# Side-chain swaps in a nanobody against an LTXXQ motif family protein

A polar protein surface is already well solvated, so a binder must replace the water it displaces with suitable hydrogen bonds and close packing. This was the problem posed by a mostly helical site, rich in charged and polar side chains, on an LTXXQ motif family protein from Flavobacteriaceae. All structures here were modeled, and every effect on binding is a prediction drawn from them.

Target sequence: MKKIIFTCLLLIGFATTSFAQSDKIKEIATEKVEELNAQIIKGDASAALTDAQKEEIATIHINRIKEYRKAKKSGSSDEELKAVNKKYFKQIFSEVLTKEQRLANKAGKDK

Starting nanobody: EVQLVESGGGVVQPGGSLRLSCVASRITTFRYGMAWYRQTPGNQRDWLATILGNNYQFYADSVKGRFTVSRDNAKNTVYLQMNSLRPEDTALYYCRDHSYEYWGQGTLVTVSS

A model of the two together, with the target as the first chain:
């Protein structure tokens, strides 16, 4: 009887922890997309992200957060963690954003 | 600075296949985020697929499972493999470099019986 109760509690705890972790990563990625889009719009309202770009950037952030957390668990230095972020932000700015959106982003930072 | 040339369009029967190519000029600062669009007369260009430098691929729901985007970096070329073609896929197909917002002339795909 005690073993059965213990097994059920472990399974419930494992499932809820895994689900909460996945939802949190997606929530953080969505927040980062919204922050970037708001800053772009602040610089130039006509340069807003498209729906396709939002999906692309969200996926990049999901992978960034996963790699960052894995590296941190493995004892990576602050410099190595910064390099993970730099790689993914370079991809967003170099491969997803248009020239006009990069200019709008810079202008939004200055406001 | 980036020049884009689409090719591989033509006439094909429903259910057929075509492979489109997009050749980009090579530069030291070239960015590898490339996308495919299509346009029918009187309509805006519709996004179909994107491929990023790390080979991440994204598809519009209308083509998911039928179209595959790929790249050959040695040739500065992006491909669109189109399978199970339907009459509604008839359009002018364009590639685009998101970073520089360049468009090519497009390549015409006609799907008719």
């Amino acid at each position: 009887m005690k073993k059965i109760i213990f097994t059920c509690l472990l399974l419930i705890g494992f499932a809820t922890t895994s689900f909460a972790q996945s939802d949190k990563i997606k929530e953080i990625a969505t927040e980062k997309v919204e922050e970037l889009n708001a800053q772009i719009i602040k610089g130039d309202a006509s340069a807003a992200l498209t729906d396709a770009q939002k999906e692309e950037i969200a996926t990049i952030h999901i992978n960034r957060i996963k790699e960052y957390r894995k590296a941190k668990k493995s004892g990576s230095s602050d410099e190595e963690l910064k390099a993970v972020n730099k790689k993914y932000f370079k991809q967003i700015f170099s491969e997803v954003l248009t020239k006009e959106q990069r200019l709008a982003n810079k202008a939004g930072k200055d406001k | 600075e980036v020049q884009l040339v689409e090719s591989g369009g033509g006439v094909v029967q429903p259910g057929g296949s075509l492979r489109l190519s997009c050749v980009a000029s090579r530069i030291t600062t070239f960015r590898y985020g490339m996308a495919w669009y299509r346009q029918t007369p009187g309509n805006q260009r519709d996004w179909l697929a994107t491929i990023l430098g790390n080979n991440y691929q994204f598809y519009a729901d209308s083509v998911k499972g039928r179209f595959t985007v790929s790249r050959d970096n040695a040739k500065n070329t992006v491909y669109l493999q189109m399978n199970s073609l339907r009459p509604e896929d008839t359009a002018l197909y364009y590639c685009r470099d998101h970073s520089y917002e360049y468009w090519g002339q497009g390549t015409l795909v006609t799907v008719s019986s």

Residues are numbered sequentially along each chain, without an antibody numbering scheme. All swaps were made in the binder, and each trial was compared with the reference, the best design up to that point. The first reference was the starting nanobody, which could not be placed confidently on the target.

## Trial 1: L52F

When L52F was applied, predicted binding weakened. Neither leucine nor phenylalanine at this CDR2 position gave a reliable complex, so contacts could not explain the decline.

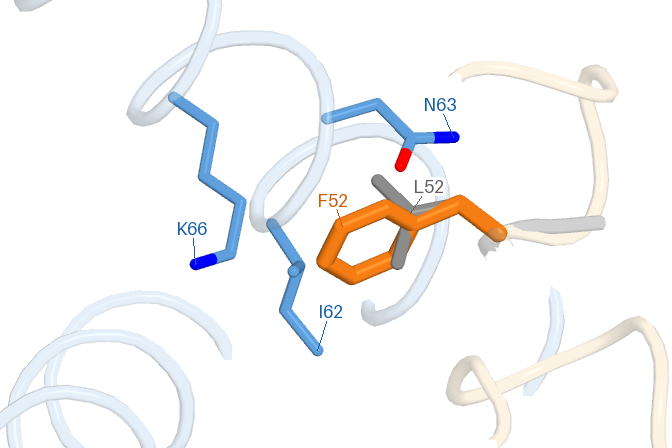
L52F near target Ile62, Asn63 and Lys66, with the old binder laid onto the new pose (old side chain gray, new orange, target residues blue). These views use one predicted model apiece and draw its polar contacts as dashes; only those that persist from model to model count as bonds in the text.

## Trial 2: L52F, H98T, S99R

Given L52F, H98T and S99R, computed binding dropped. Adding a small hydroxyl and a positive charge in CDR3 to the CDR2 swap still left the placement uncertain, and the starting design remained the reference.

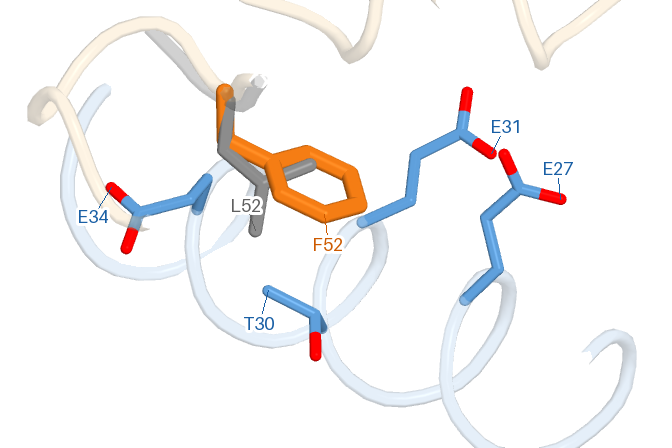
L52F near target Glu27, Thr30, Glu31 and Glu34, with the old binder laid onto the new pose.

## Trial 3: G53T, H98T, S99R, E101D

On this prediction, G53T, H98T, S99R and E101D made binding stronger, and a confident pose emerged. In CDR2, binder Thr53 packed against target Glu95 and hydrogen-bonded to it through both backbone and side chain, a natural pairing of donors with a carboxylate.

In CDR3, binder Thr98 bonded to the backbone of the same glutamate. Binder Arg99 lay against target Ser94 and Arg102, making a backbone hydrogen bond to the latter despite their like charges, while binder Asp101 had no steady partner. No swap could be credited alone, and all four entered the reference.

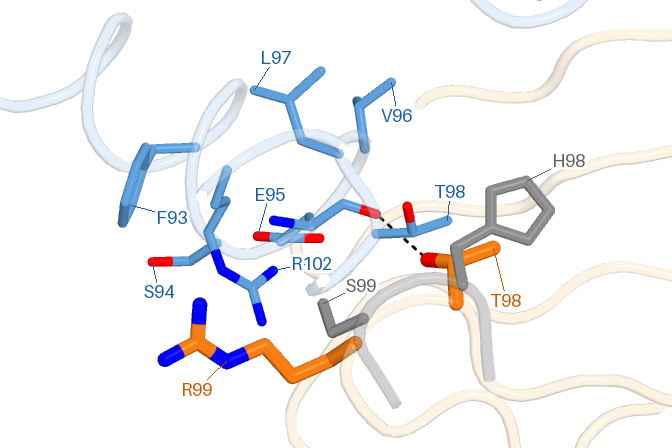
S99R and H98T beside target Ser94, Glu95, Thr98 and Arg102.

## Trial 4: T53K, R96V, T98Q

T53K, R96V and T98Q merited a look because they sharply impaired predicted binding, leaving no dependable pose. The swaps replaced both binder threonines that had bonded to target Glu95. They also removed the charge of binder Arg96 in CDR3, which had only grazed target Thr98.

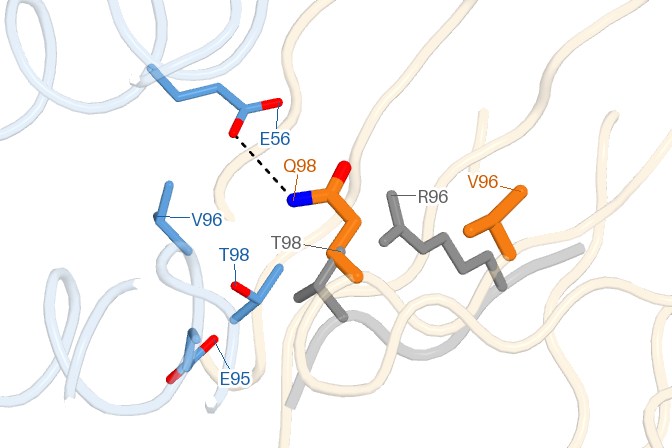
T98Q and R96V near target Glu56, Glu95, Val96 and Thr98.

## Trial 5: G33N, N54T, R99W

With G33N, N54T and R99W in place, modeled binding fell steeply and the pose became uncertain. Binder Gly33 in CDR1 had sat at the edge of target Glu95, where asparagine may have lacked room. The target Gln91 hydrogen bond from binder Asn54 in CDR2 and the contacts of binder Arg99 were also at stake.

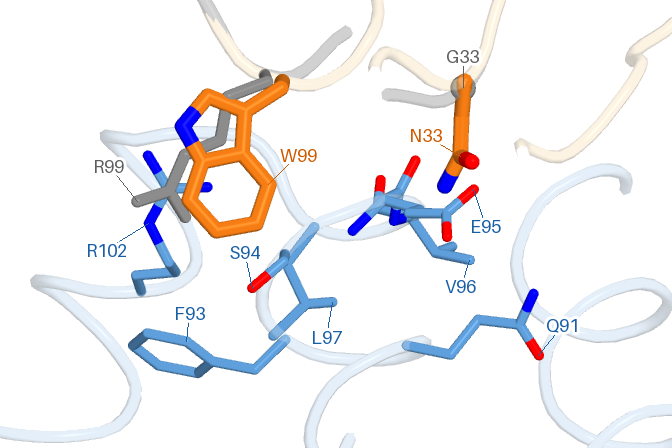
R99W and G33N near target Gln91, Ser94, Glu95 and Arg102, with the variant laid onto the earlier pose.

## Trial 6: Y32S, L52G, R96K, R99L

In terms of predicted binding, Y32S, L52G, R96K and R99L made the binder far inferior to the reference, with no reliable placement. Binder Leu52 had packed on target Ile60, Gln91 and Glu95, and binder Tyr32 in CDR1 on target Ser94. Glycine and serine presumably gave up much of that packing, although the two arginine swaps could also have contributed.

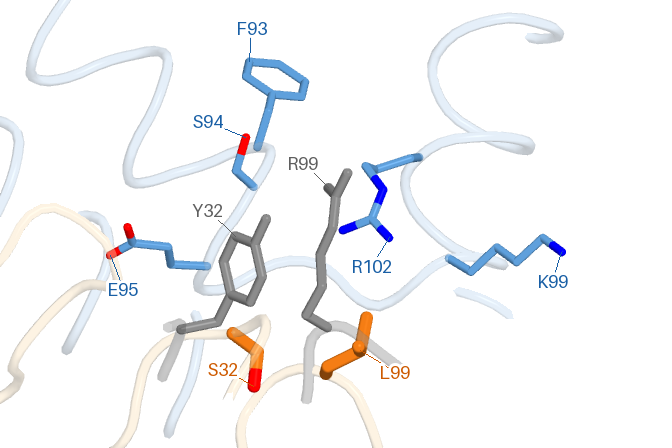
R99L and Y32S near target Phe93, Ser94, Glu95 and Arg102.

## Trial 7: Y32N, T53Y, Y56I, R99T

When Y32N, T53Y, Y56I and R99T were applied, predicted binding weakened greatly and the pose was lost. Isoleucine could not reproduce the hydrogen bond from binder Tyr56 in CDR2 to target Asn63. The other swaps altered the binder residues facing target Ser94, Glu95 and Arg102, so no single cause stood out.

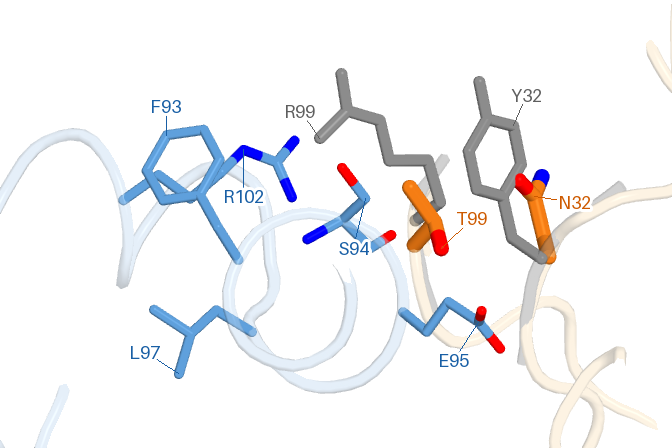
R99T and Y32N near target Ser94, Glu95 and Arg102, with the variant laid onto the earlier pose.

## Trial 8: Y32R, L52H, N54T

Given Y32R, L52H and N54T, computed binding dropped heavily, and no convincing complex formed. Histidine brought a polar ring to the binder position that had covered target Ile60, plausibly a poor match. The binder residues contacting target Ser94 and Gln91 changed as well.

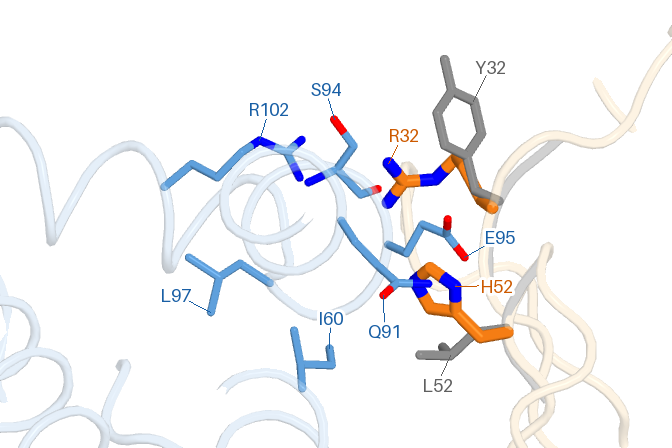
L52H and Y32R near target Ile60, Gln91, Ser94 and Glu95, with the variant laid onto the earlier pose.

## Trial 9: Y32Q, L52D, R99Y

On this prediction, Y32Q, L52D and R99Y made binding much weaker, without a trustworthy pose. In the reference arrangement, binder Asp52 would have put a negative charge between target Ile60 and Glu95, risking both costly burial and repulsion. Both binder residues that had rested on target Ser94 were also replaced.

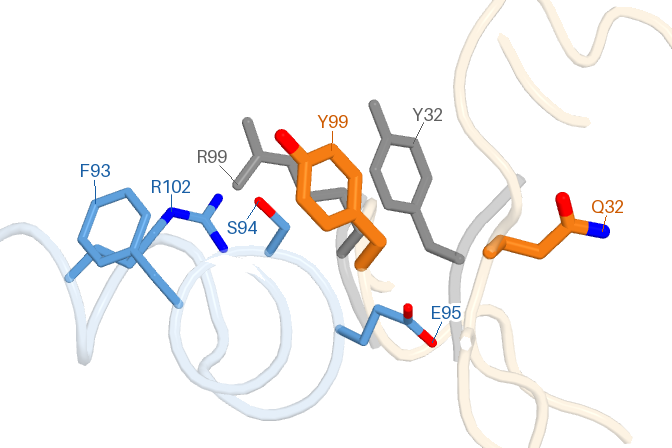
R99Y and Y32Q near target Ser94, Glu95 and Arg102, with the variant laid onto the earlier pose.

## Trial 10: L52F, Y56S, F58I

L52F, Y56S and F58I, all in CDR2, merited a look because they greatly improved predicted binding. Binder Phe52 kept leucine's partners, target Ile60, Gln91 and Glu95, while offering a broader nonpolar face. Binder Ser56 bonded to target Gln91, whereas tyrosine had reached Asn63. Binder Ile58 packed on target Thr59 and Ile60, whereas phenylalanine had covered Glu56 and Thr59.

Elsewhere, binder Gly33 gained a backbone hydrogen bond to target Glu95, and framework residues Tyr37 and Trp47 gained packing on target Ala52 and Glu55, respectively. Binder Asn54 lost its bond to target Gln91, and binder Thr50 and Arg99 lost packing on target Glu56 and Arg102.

All three swaps were carried forward. L52F had fared worse in the starting design, so its effect probably depended on the surrounding residues.

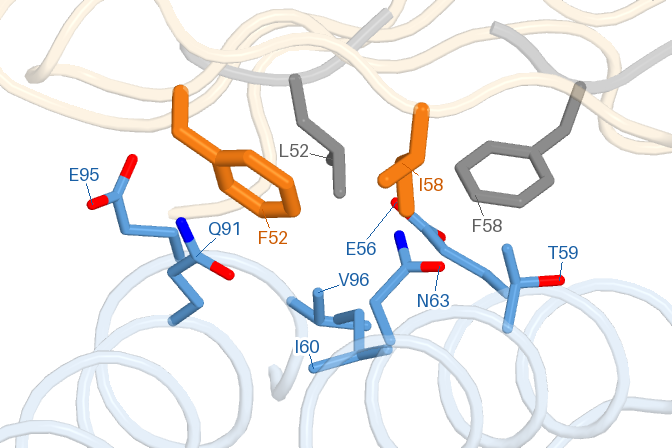
L52F and F58I beside target Glu56, Thr59, Ile60, Gln91 and Glu95.

## Trial 11: T53K

With T53K in place, modeled binding stayed about level. Binder Lys53 kept the backbone hydrogen bond to target Glu95 but lost threonine's side-chain bond and packing, and it formed no salt bridge. Those side-chain contacts therefore seemed dispensable in this design. The reference kept threonine.

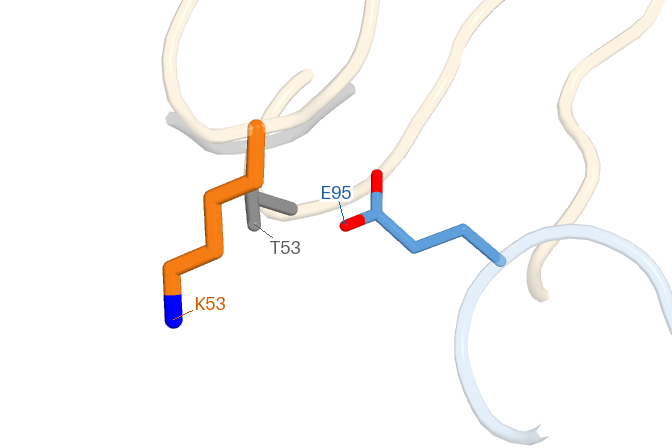
T53K beside target Glu95.

## Trial 12: Y32F, F52W, I58V

In terms of predicted binding, Y32F, F52W and I58V left the binder far below the reference, with its placement in doubt. Binder Tyr32 had by then only brushed target Ser94 and Glu95. Tryptophan may have crowded the space beside target Ile60, and valine may have reached Thr59 and Ile60 less well.

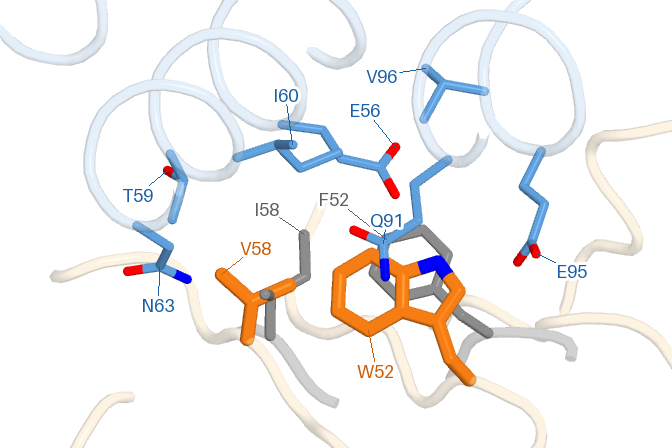
F52W and I58V near target Thr59, Ile60, Gln91 and Glu95.

## Trial 13: F30S, G33A, N54D

When F30S, G33A and N54D were applied, predicted binding strengthened. Binder Ala33 packed on target Glu95 in place of glycine's backbone bond, suggesting room for a methyl group. Binder position 30 in CDR1 had no steady contact before or after, and Asp54, like asparagine, only skirted target Lys87 and Gln91.

Binder Thr53 gained a hydrogen bond to target Lys90, while binder Asp101 lost packing on target Thr98. The three swaps entered the reference together, their separate effects unresolved.

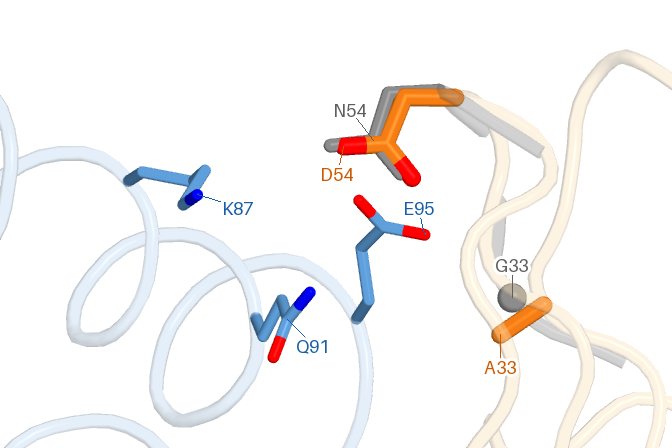
G33A and N54D near target Lys87, Gln91 and Glu95.

## Trial 14: T50L, T53F, R99K

Given T50L, T53F and R99K, computed binding dropped sharply, although a pose persisted. In CDR2, binder Leu50 merely packed on target Glu56, to which threonine had hydrogen-bonded. Binder Phe53 kept only the backbone bond to target Glu95, losing packing there and the side-chain bonds to Lys90 and Glu95.

Binder Lys99 made no steady contact, whereas arginine had sat near target Arg102. Removing hydroxyls beside charged groups was a plausible cost, which a new bond from binder Tyr37 to target Glu56 did not offset.

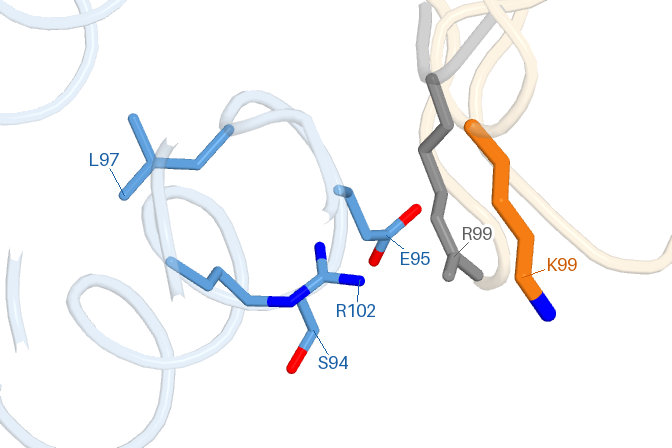
R99K near target Ser94, Glu95, Leu97 and Arg102.

## Trial 15: A33W, S56Y, Y59V

On this prediction, A33W, S56Y and Y59V made binding far weaker and the pose unreliable. Tryptophan was probably too large for the spot where binder Ala33 met target Glu95. Restoring tyrosine removed the serine that had bonded to target Gln91, while binder Tyr59 in CDR2 had hardly reached target Thr59.

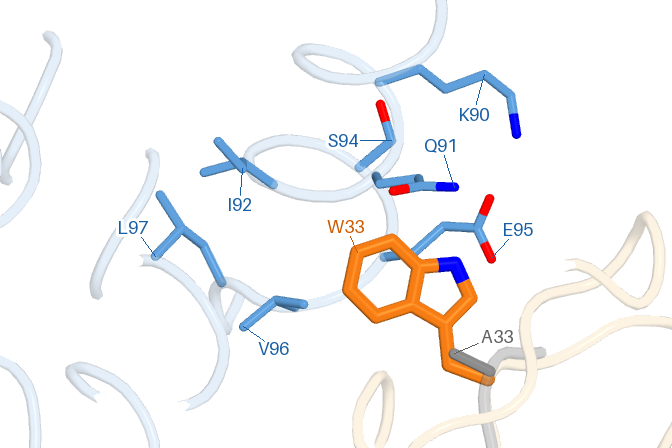
A33W near target Gln91, Ser94, Glu95 and Val96, with the variant laid onto the earlier pose.

## Trial 16: A33V, S56I, T98V

A33V, S56I and T98V merited a look because they severely impaired predicted binding, leaving no credible pose. The last two removed the binder hydroxyls that had bonded to target Gln91 and the backbone of Glu95. Branched valine may also have crowded Glu95 where alanine had fitted.

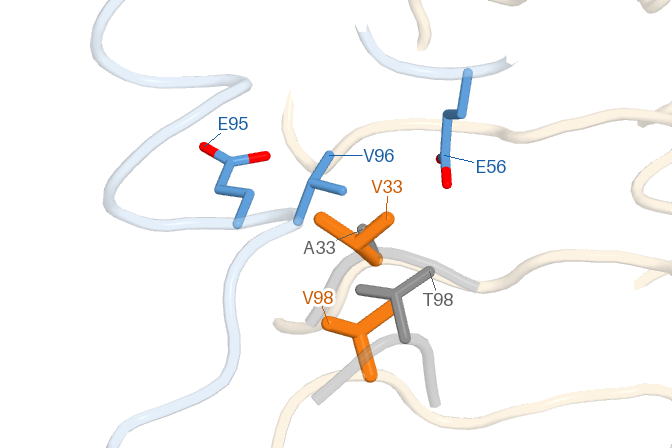
T98V and A33V near target Glu56, Glu95 and Val96.

## Trial 17: F52N

With F52N in place, modeled binding fell steeply and the binder could no longer be placed with confidence. This lone swap isolated binder position 52. A small polar amide presumably could not replace the ring's packing on target Ile60, Gln91 and Glu95.

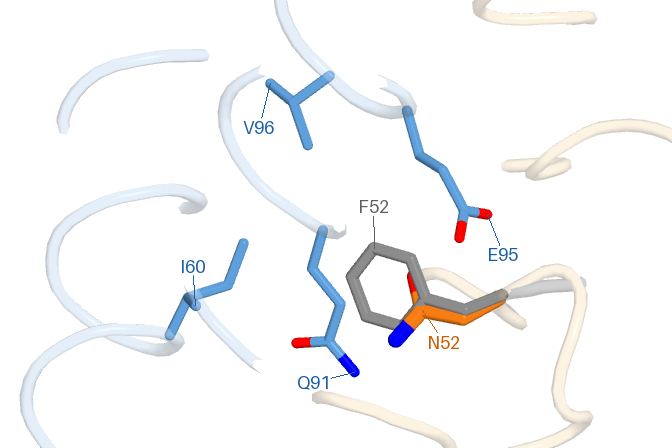
F52N near target Ile60, Gln91, Glu95 and Val96, with the variant laid onto the earlier pose.

## Trial 18: Y100N

In terms of predicted binding, Y100N made the binder superior to the reference, and it was carried forward. Neither residue at this CDR3 position touched the target steadily, so the effect was probably indirect, perhaps through loop shape. Binder Phe52 and Thr98 gained packing on target Val96, and binder Asp101 regained it on target Thr98. Binder Thr98 gave up its bond to the target Glu95 backbone.

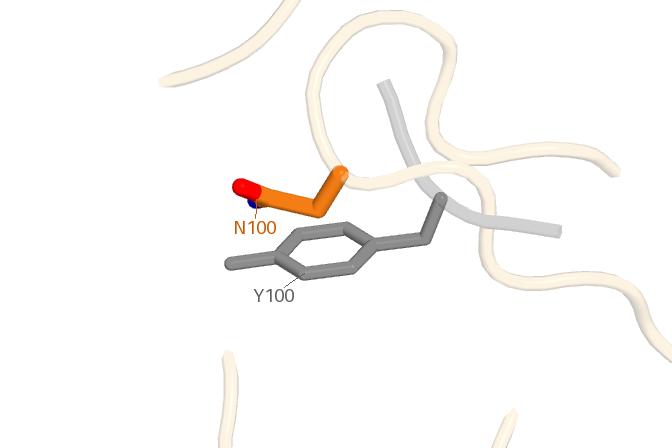
Y100N, with no target residue close enough to be drawn.

## Trial 19: T50Y, F52Q, T53F, S56Q

When T50Y, F52Q, T53F and S56Q were applied, predicted binding weakened greatly and no secure pose remained. The swaps replaced the binder's CDR2 hydrogen-bond partners for target Glu56, Glu95 and Gln91. They also put an amide at binder position 52, as F52N had, which alone might have explained the loss.

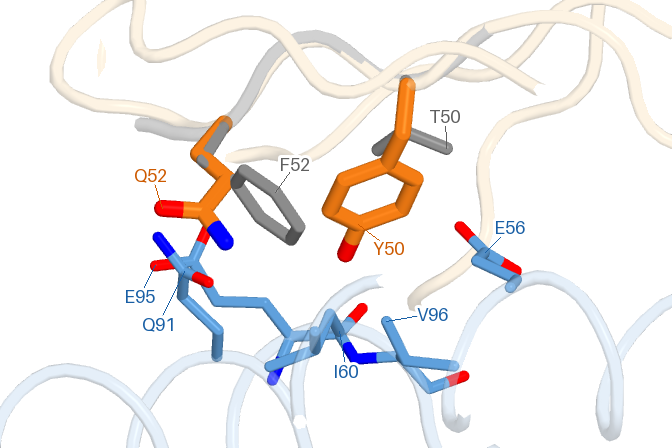
F52Q and T50Y near target Glu56, Ile60, Gln91 and Glu95, with the variant laid onto the earlier pose.

## What the target wants from a binder

The best design came from trial 18. It had a confident modeled interface and was predicted to bind far better than the start.

Final nanobody: EVQLVESGGGVVQPGGSLRLSCVASRITTSRYAMAWYRQTPGNQRDWLATIFTDNSQIYADSVKGRFTVSRDNAKNTVYLQMNSLRPEDTALYYCRDTRNDYWGQGTLVTVSS

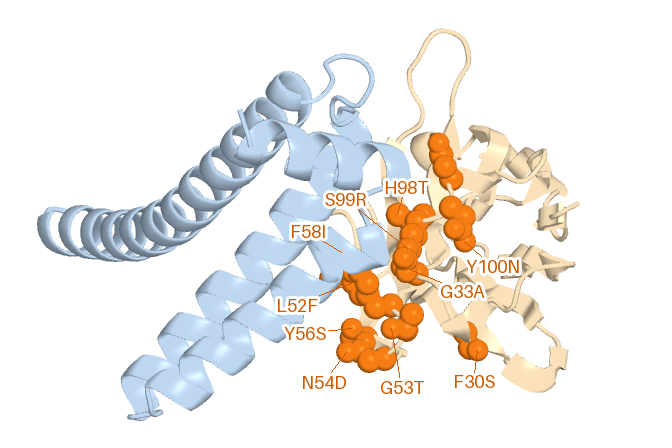
The final complex, with the target pale blue, the binder pale orange and side chains that differ from the start as orange spheres.

The predictions favored a nonpolar center in CDR2, with binder Phe52 on target Ile60, Gln91, Glu95 and Val96, and binder Ile58 on target Thr59 and Ile60. Around it they favored short hydrogen-bonding residues: binder Thr50 for target Glu56, Ser56 for Gln91, and Thr53 for Glu95, although lysine did about as well at position 53. Binder Ala33 supplied a small contact with target Glu95.

The unchanged framework extended the modeled interface. Binder Trp47 covered target Ala52, Glu55, Glu56 and Thr59, binder Tyr37 packed on Ala52, and binder Asp61 formed a salt bridge with target Lys26. In CDR3, binder Thr98, Arg99 and Asp101 rested on target Val96, Arg102 and Thr98, respectively, and asparagine was preferred to tyrosine at binder position 100.

The predictions argued against polar residues, glycine or tryptophan at binder position 52, anything larger than alanine at 33, and bulky replacements for the hydroxyl residues at 50 and 56. Of these warnings, only the one against asparagine at 52 rested on an isolated swap, and the rest were inferred from swaps made together.